Side-chain substitutions in a nanobody against the iron-sulfur cluster assembly protein CyaY

A binder to this site on CyaY from Burkholderiales faces a mixed surface. Helical leucines and a strand tryptophan offer nonpolar area to bury, but they lie among histidine, arginine and glutamate side chains that are costly to remove from water without a suitable partner. All structures and outcomes described here are computed, and none has been measured in an assay.

Target sequence: MTDLEFLNLAELLLRHVEASCDRFNDETDADIDAQRAGGMVTLSFANGSQIVLNQQKPLHEMWLAAKSGGYHFKWQEGAWTDTKGQGEMLQILSREASAQSGLSLAF

Starting nanobody (VHH) sequence: QVQLVETGGGLVQPGGSLRLSCTASGFTSSIKFMTWYRQAPGKQRELVAVIYVKTNLANYTDSVRGRFTISRDNTKNMVYLQMNSLKPEDTAVYYCNVTNSGSWGQGTQVTVSS

Here is the predicted structure of the unmutated complex.
């Protein structure tokens, strides 16, 4: 995987996350504040908790920090897959955001 | 098991167009994103395009940006690749993939030659 391929995939993922939060705010009472800073998106929930997603270009990884802990993902076989085998990135993000919002959210 | 079937490849002259189709079946969970890859003779498989299902956000490798368009059918589990202004360097076997499938189809051959 080249740096350019990584950055394109990472940028697309971060845009998808931002757009999904807009959709949740339109369709539910989630009221998620998504703030973008370059290669990082911070989700702030009504209960004051956060989820942070950021790119790690030197490793070609996407990192996710949630209330439950931290996760690292590599692009493998068409998916952002947790390096410890805990699942696919959007699955994990959906689980953590649902827990922190108290709603059923699917990214 | 997820099954992926790519169709629509063929022989075309430089500057021509082709539309590839991919049908995905046998999945047990919702598809979150779909991709197109290609593999030219003697080269590694490379990403061409990706689309996220729920947002319809798409991106492309630089060599095809502005010429290729990934899209999907909202009522079917199908993804398309519209390929315009084809060049000899686009000659490859094209493959689709879906979220966490772990599988590849046989692909569809695209040959751009005068």
């Amino acid at each position: 995987m080249t740096d350019l391929e990584f950055l394109n995939l990472a940028e697309l993922l971060l845009r998808h996350v931002e757009a999904s939060c807009d959709r949740f705010n339109d369709e539910t009472d989630a009221d998620i504040d998504a703030q973008r800073a370059g290669g990082m998106v911070t989700l702030s929930f009504a209960n004051g908790s956060q989820i942070v997603l950021n790119q790690q270009k030197p490793l070609h990884e996407m990192w996710l920090a949630a209330k439950s802990g931290g996760y690292h993902f590599k692009w493998q076989e068409g998916a952002w897959t947790d390096t410890k085998g805990q699942g696919e990135m959007l699955q994990i993000l959906s689980r953590e955001a649902s827990a922190q919002s108290g709603l059923s959210l699917a990214f | 098991q997820v099954q992926l079937v790519e169709t629509g490849g063929g022989l075309v002259q430089p500057g021509g167009s082709l539309r590839l189709s991919c049908t995905a079946s046998g999945f047990t969970s919702s598809i979150k994103f779909m991709t197109w890859y290609r593999q030219a003779p003697g080269k590694q498989r490379e990403l061409v395009a990706v689309i996220y299902v729920k947002t319809n956000l798409a991106n492309y490798t630089d060599s095809v940006r502005g010429r290729f368009t990934i899209s999907r059918d909202n009522t079917k589990n199908m993804v398309y690749l519209q390929m315009n202004s084809l060049k000899p360097e686009d000659t490859a076997v094209y493959y689709c993939n879906v979220t966490n499938s772990g599988s590849w189809g046989q692909g569809t051959q695209v040959t751009v030659s005068s």

Residues are numbered sequentially along each chain, not by an antibody convention. Initially, the nanobody's CDR2 lies along the target helix bearing L12 and H16, CDR1 reaches target W75 and L90, and CDR3 meets target E88. Each variant is made from the best design so far, the incumbent, and compared with it. Substitutions always refer to the nanobody.

1. A58L, in CDR2, leaves predicted binding essentially unchanged. Alanine only grazes target L12, and the larger leucine does no more. Elsewhere, nanobody Y37 gains a hydrogen bond to the backbone of target G78, while nanobody V50 and N59 lose their packing against target L12, and N59 its hydrogen bond to the target N8 backbone. These shifts may offset one another. The starting design remains the incumbent.

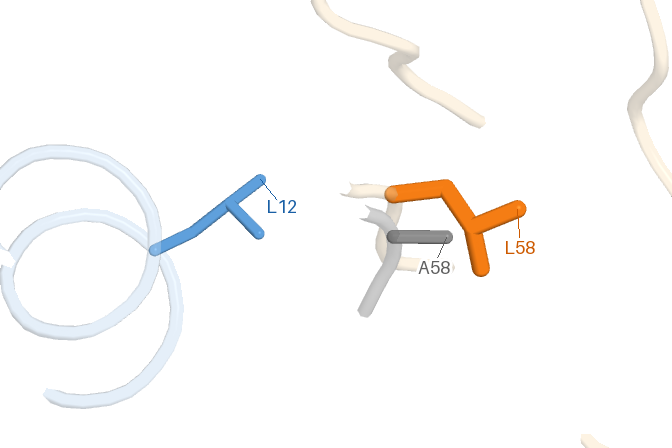
A58L beside target L12, with the old side chain in gray, the new one in orange and target residues in blue. In every panel, a dashed line is a polar contact in that particular model; a bond that most other predictions lack is treated as absent in the text.

2. L57S and A58I, together in CDR2, greatly reduce predicted affinity. Nanobody L57 had packed against target R15 and H16, with A58 at the fringe of target L12, but the variant cannot be placed on the target with confidence. Serine plausibly leaves too little nonpolar surface against the helix, although the two effects cannot be separated. Neither substitution is kept.

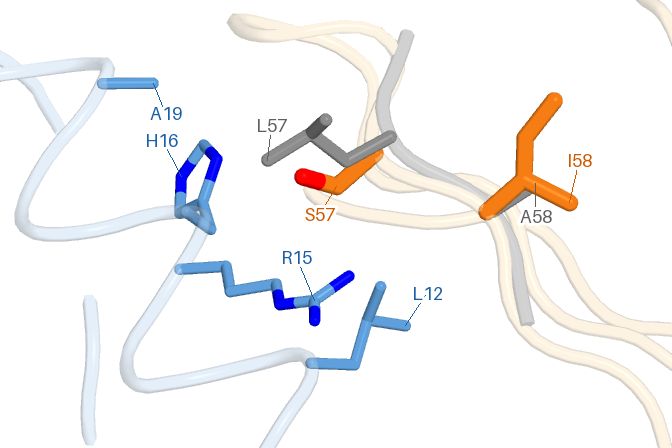
L57S and A58I, overlaid on the earlier design's pose, with target L12, R15, H16 and A19.

3. K32R in CDR1 and N100G in CDR3 together improve predicted binding. Lysine packed on target L90; arginine retains this, adds target Q91 and forms a salt bridge with target E88, a role suited to its broad guanidinium group. Glycine gives up the asparagine's packing on E88, which nanobody F33 now touches, and nanobody Y37 hydrogen-bonds to the target G78 backbone. The salt bridge is an attractive explanation, but this comparison cannot divide the credit. The double variant becomes the incumbent.

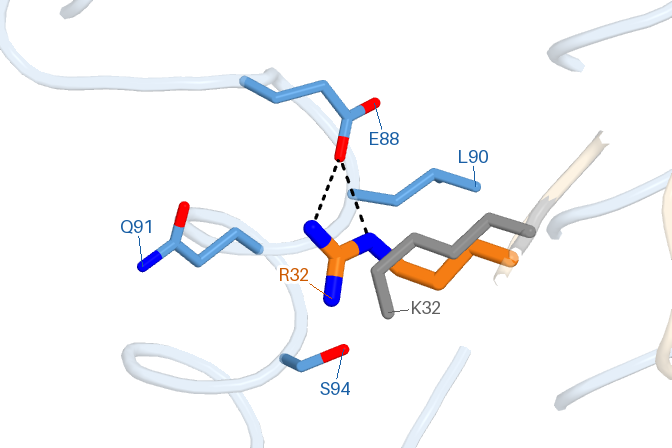
K32R with target E88, L90, Q91 and S94.

4. A58T, in CDR2, is predicted to be harmful. Threonine, like alanine, scarcely reaches target L12, and the only new contact is between nanobody W104 and target E77. The contacts do not explain the decline, especially as the larger leucine was tolerated earlier. A58 is retained.

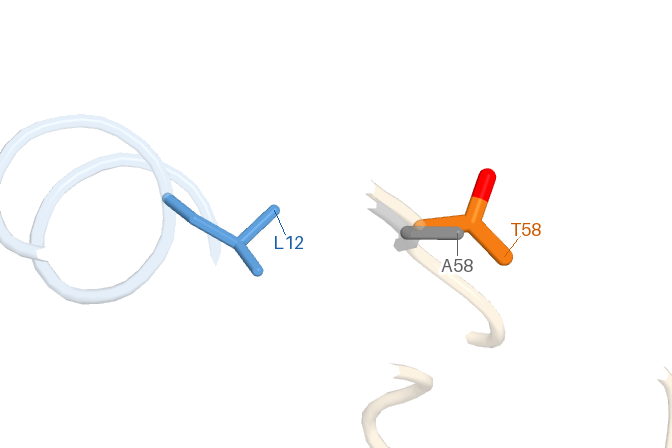
A58T beside target L12.

5. With L57Y in CDR2, predicted affinity decreases sharply. Tyrosine preserves leucine's packing on target R15 and H16 and extends it to target A19, so no missing contact accounts for the result. A rigid ring may fit this stretch of helix less well than a compact aliphatic group. Touching more residues need not mean fitting better, and leucine stays.

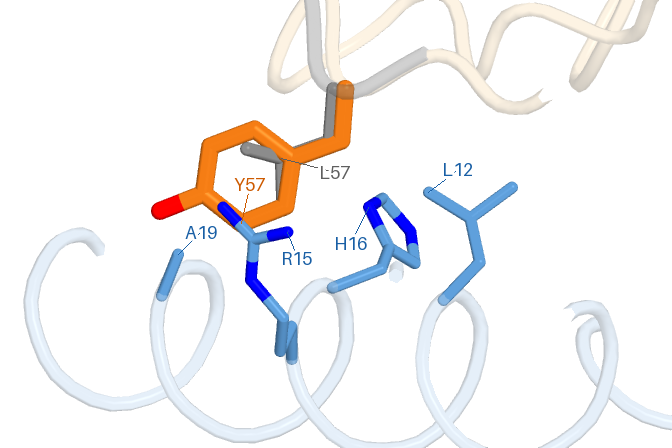
L57Y with target L12, R15, H16 and A19.

6. The combination of K54G in CDR2 and S101D in CDR3 is inferior by the score. Glycine removes the lysine's packing against target R23, while neither serine nor aspartate at position 101 holds a steady contact. The lost packing could be responsible, but so could a more flexible CDR2 or the added negative charge. Both substitutions are discarded.

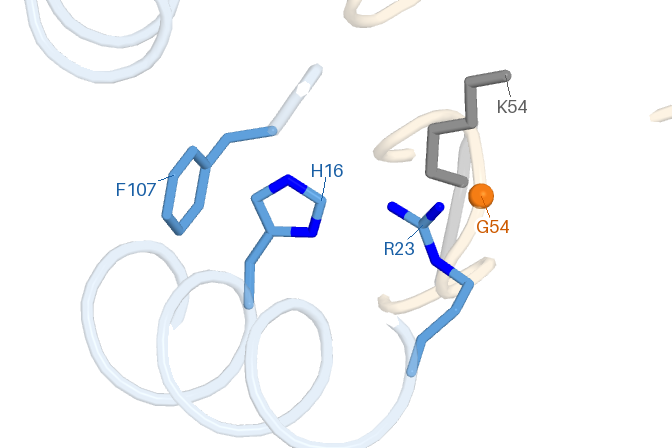
K54G with target H16, R23 and F107.

7. Y52W, in CDR2, is expected to reduce affinity severely. The tyrosine packs against target L12, L13 and H16 and also against L90, bridging separate helical segments. With tryptophan, no reliable binding arrangement emerges. The indole is probably too large or wrongly shaped for this space, despite being aromatic. The incumbent stands.

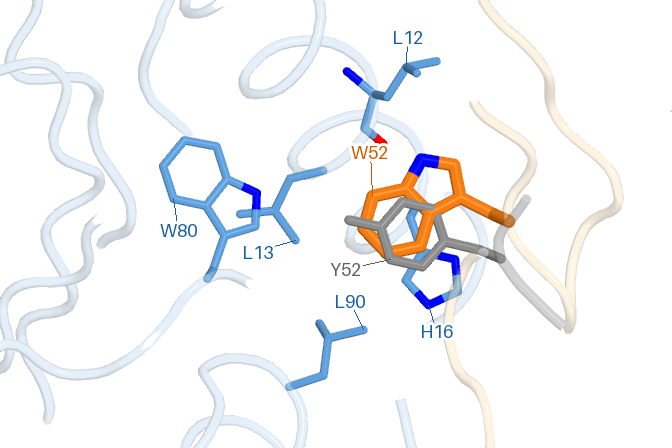
Y52W with target L12, L13, H16, W80 and L90.

8. K54E reverses a charge in CDR2, and predicted binding is greatly reduced. Glutamate keeps the lysine's packing on target R23 and adds a salt bridge to it. Across the interface, however, nanobody R32 loses its salt bridge with target E88 and its packing on target Q91. The new ion pair may draw the nanobody into a less favorable position, costing more than it returns. Lysine is retained.

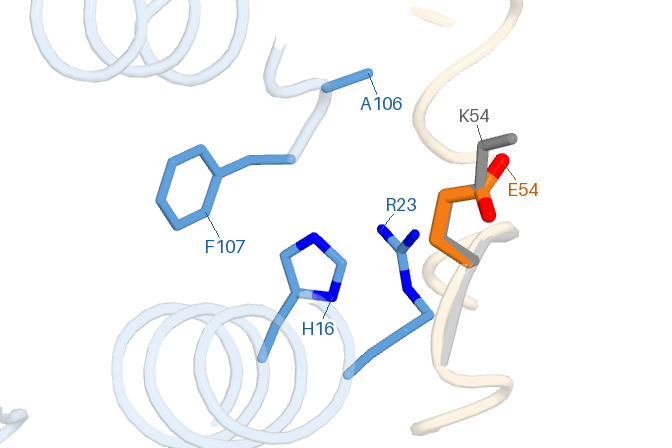
K54E with target H16, R23, A106 and F107.

9. Y52R, in CDR2, is predicted to be very harmful. The tyrosine's packing among target L12, L13, H16 and L90 gives way to an uncertain placement of the nanobody. Arginine would bring a flexible, charged group into largely nonpolar surroundings. Since uncharged tryptophan also fares badly, shape probably matters as well as charge. The variant is set aside.

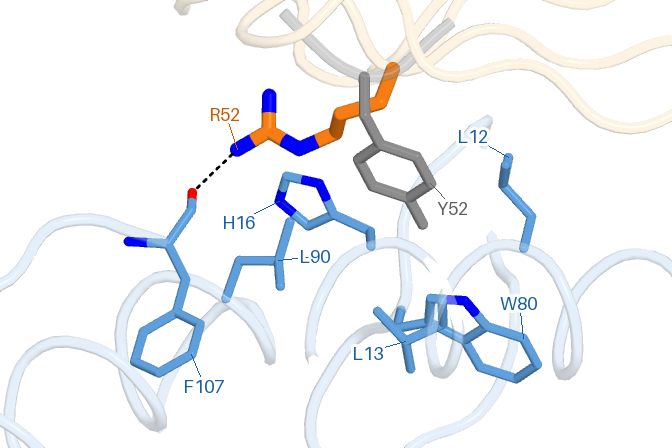
Y52R with target L12, L13, H16, W80, L90 and F107.

10. V50W, in CDR2, produces a large decrease in predicted affinity. Valine packs on target L12, whereas the tryptophan variant yields no dependable model of the complex. The likely difficulty is steric, since a bulky indole in place of a small branched side chain could hold the surfaces apart. Valine stays.

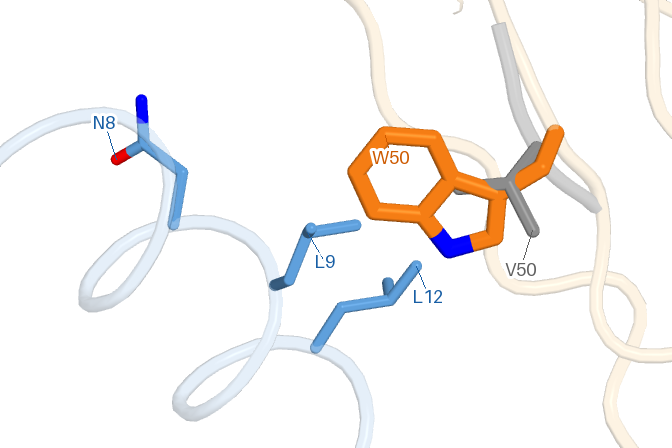
V50W, overlaid on the earlier design's pose, with target N8, L9 and L12.

11. Y52D, in CDR2, is far inferior by the score. Again the modelled placement is too uncertain to assign contacts. Aspartate is too short to replace the ring among target L12, L13, H16 and L90, and burying its carboxylate would be costly. Taken together, the substitutions here suggest a need for tyrosine's particular size and neutral character. The incumbent is unchanged.

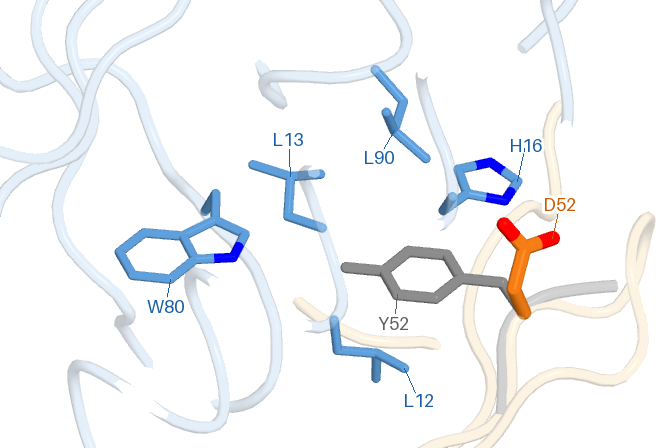
Y52D, overlaid on the earlier design's pose, with target L12, L13, H16, W80 and L90.

12. R32K in CDR1, combined with A58T in CDR2, reduces predicted binding by a wide margin. Lysine still packs on target L90 and Q91 but lacks arginine's salt bridge to target E88, and threonine remains marginal to target L12. Nanobody F33 also loses target E88, and nanobody L47 loses target W75. Because A58T alone is less damaging in the same incumbent, the comparison suggests that arginine contributes something a positive charge alone does not. R32 and A58 are kept.

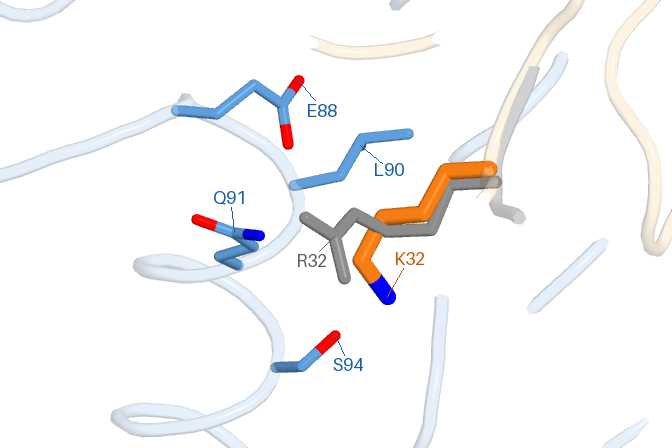
R32K with target E88, L90, Q91 and S94.

13. L57Q, in CDR2, is expected to reduce affinity greatly. Glutamine keeps the contact with target R15 but exchanges leucine's packing on target H16 for a hydrogen bond to its backbone. Nanobody Y37 loses its bond to the target G78 backbone, and nanobody L47 its packing on target W75. As with tyrosine, a new interaction appears to be a poor trade for the fit of leucine, which is retained.

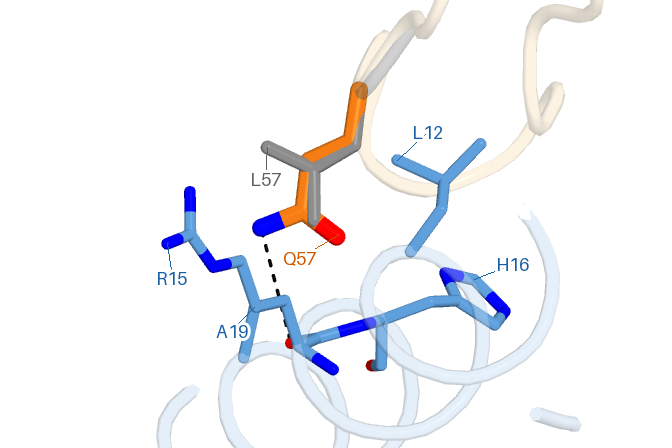
L57Q with target L12, R15, H16 and A19.

14. With T99N in CDR3, predicted affinity increases. In the incumbent, threonine only brushes target E88; asparagine lightly touches both E88 and target A79, while nanobody F33 stops packing on target G78. Such faint changes do not explain the gain, which might instead reflect the conformation of CDR3. The variant becomes the incumbent.

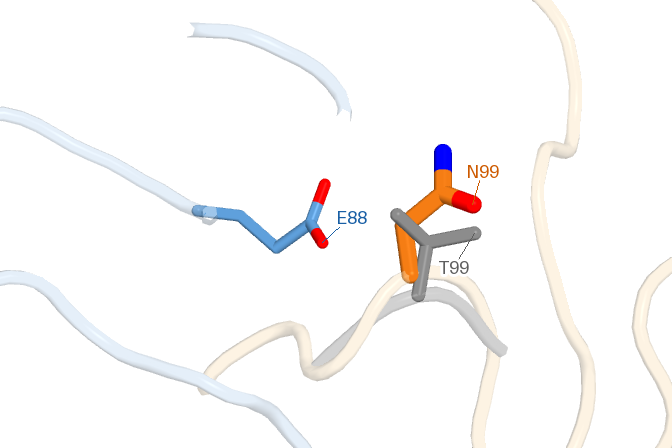
T99N beside target E88.

15. F33V, in CDR1, is predicted to be helpful. Phenylalanine packed on target A79 and E88, whereas valine only skims these and target G78. Nanobody T35 now packs on target W75 and G78, and nanobody K54 reaches target F107, although nanobody N59 loses its hydrogen bond to the target N8 backbone. Removing the ring may let neighboring residues settle closer to the target. The substitution is carried forward.

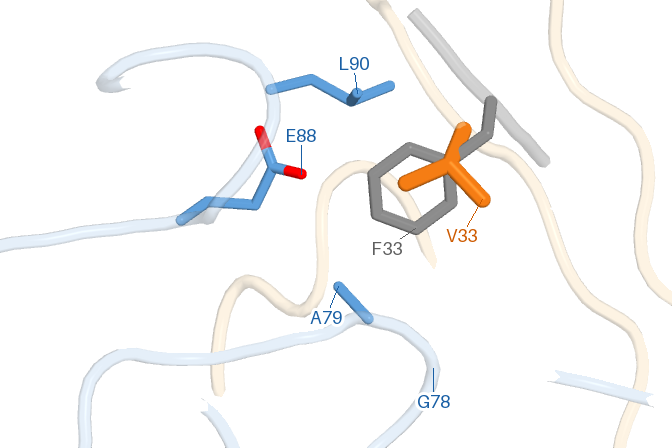
F33V with target G78, A79, E88 and L90.

16. Y52R in CDR2, now combined with the incumbent's V33 and N99, greatly reduces predicted binding. Tyrosine still lies against target L12, L13, H16 and L90 in the incumbent, and the arginine variant again has no convincing placement. The intervening changes do not appear to make this pocket more hospitable to a charged side chain. Tyrosine is retained.

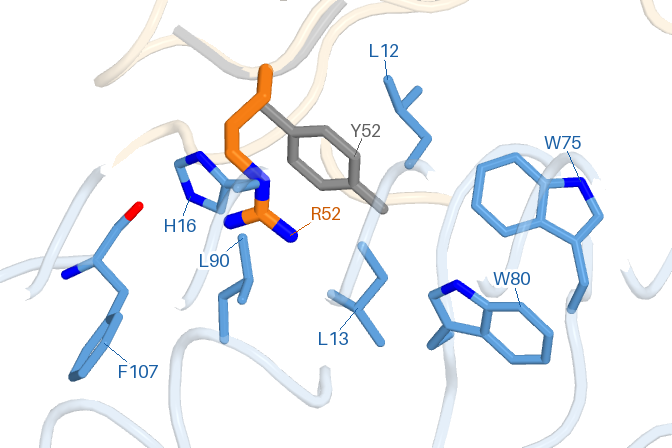
Y52R, overlaid on the earlier design's pose, with target L12, L13, H16, W75, W80, L90 and F107.

The best design overall is variant 15, which carries K32R, F33V, T99N and N100G. Its predicted binding is much better than that of the starting design, and its interface is modelled with confidence.

Final nanobody sequence: QVQLVETGGGLVQPGGSLRLSCTASGFTSSIRVMTWYRQAPGKQRELVAVIYVKTNLANYTDSVRGRFTISRDNTKNMVYLQMNSLKPEDTAVYYCNVNGSGSWGQGTQVTVSS

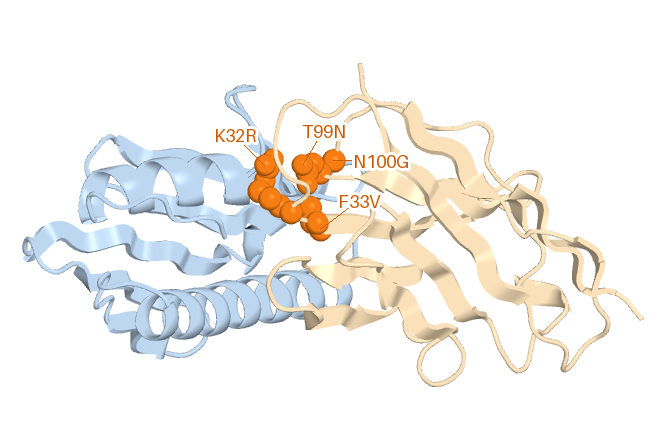
The whole final complex, with the target in pale blue, the nanobody in pale orange and side chains that differ from the start as orange spheres.

Against the target's helices, the predictions favor a closely fitted CDR2: tyrosine at 52 among target L12, L13, H16 and L90, a small valine at 50 against target L12, and leucine at 57 on target R15 and H16. Lysine is favored at 54, beside target R23 and F107, and alanine suffices at 58. Near target E88, the preferred combination is arginine at 32 for the salt bridge, with the small valine at 33, asparagine at 99 and glycine at 100, although glycine's own contribution is not isolated.

Other nanobody residues support the modelled interface but are untested by substitution. T55 hydrogen-bonds to target H16, Y37 to target W75 and the G78 backbone, and N97 and W104 to target E77, while T35 and L47 pack on target W75.

The predictions disfavor tryptophan at 50 or 52, either charge at 52, tyrosine or glutamine at 57, threonine at 58 and glutamate at 54. On this target they favor preserving the nonpolar fit and adding polar interactions only where the rest of the interface stays intact.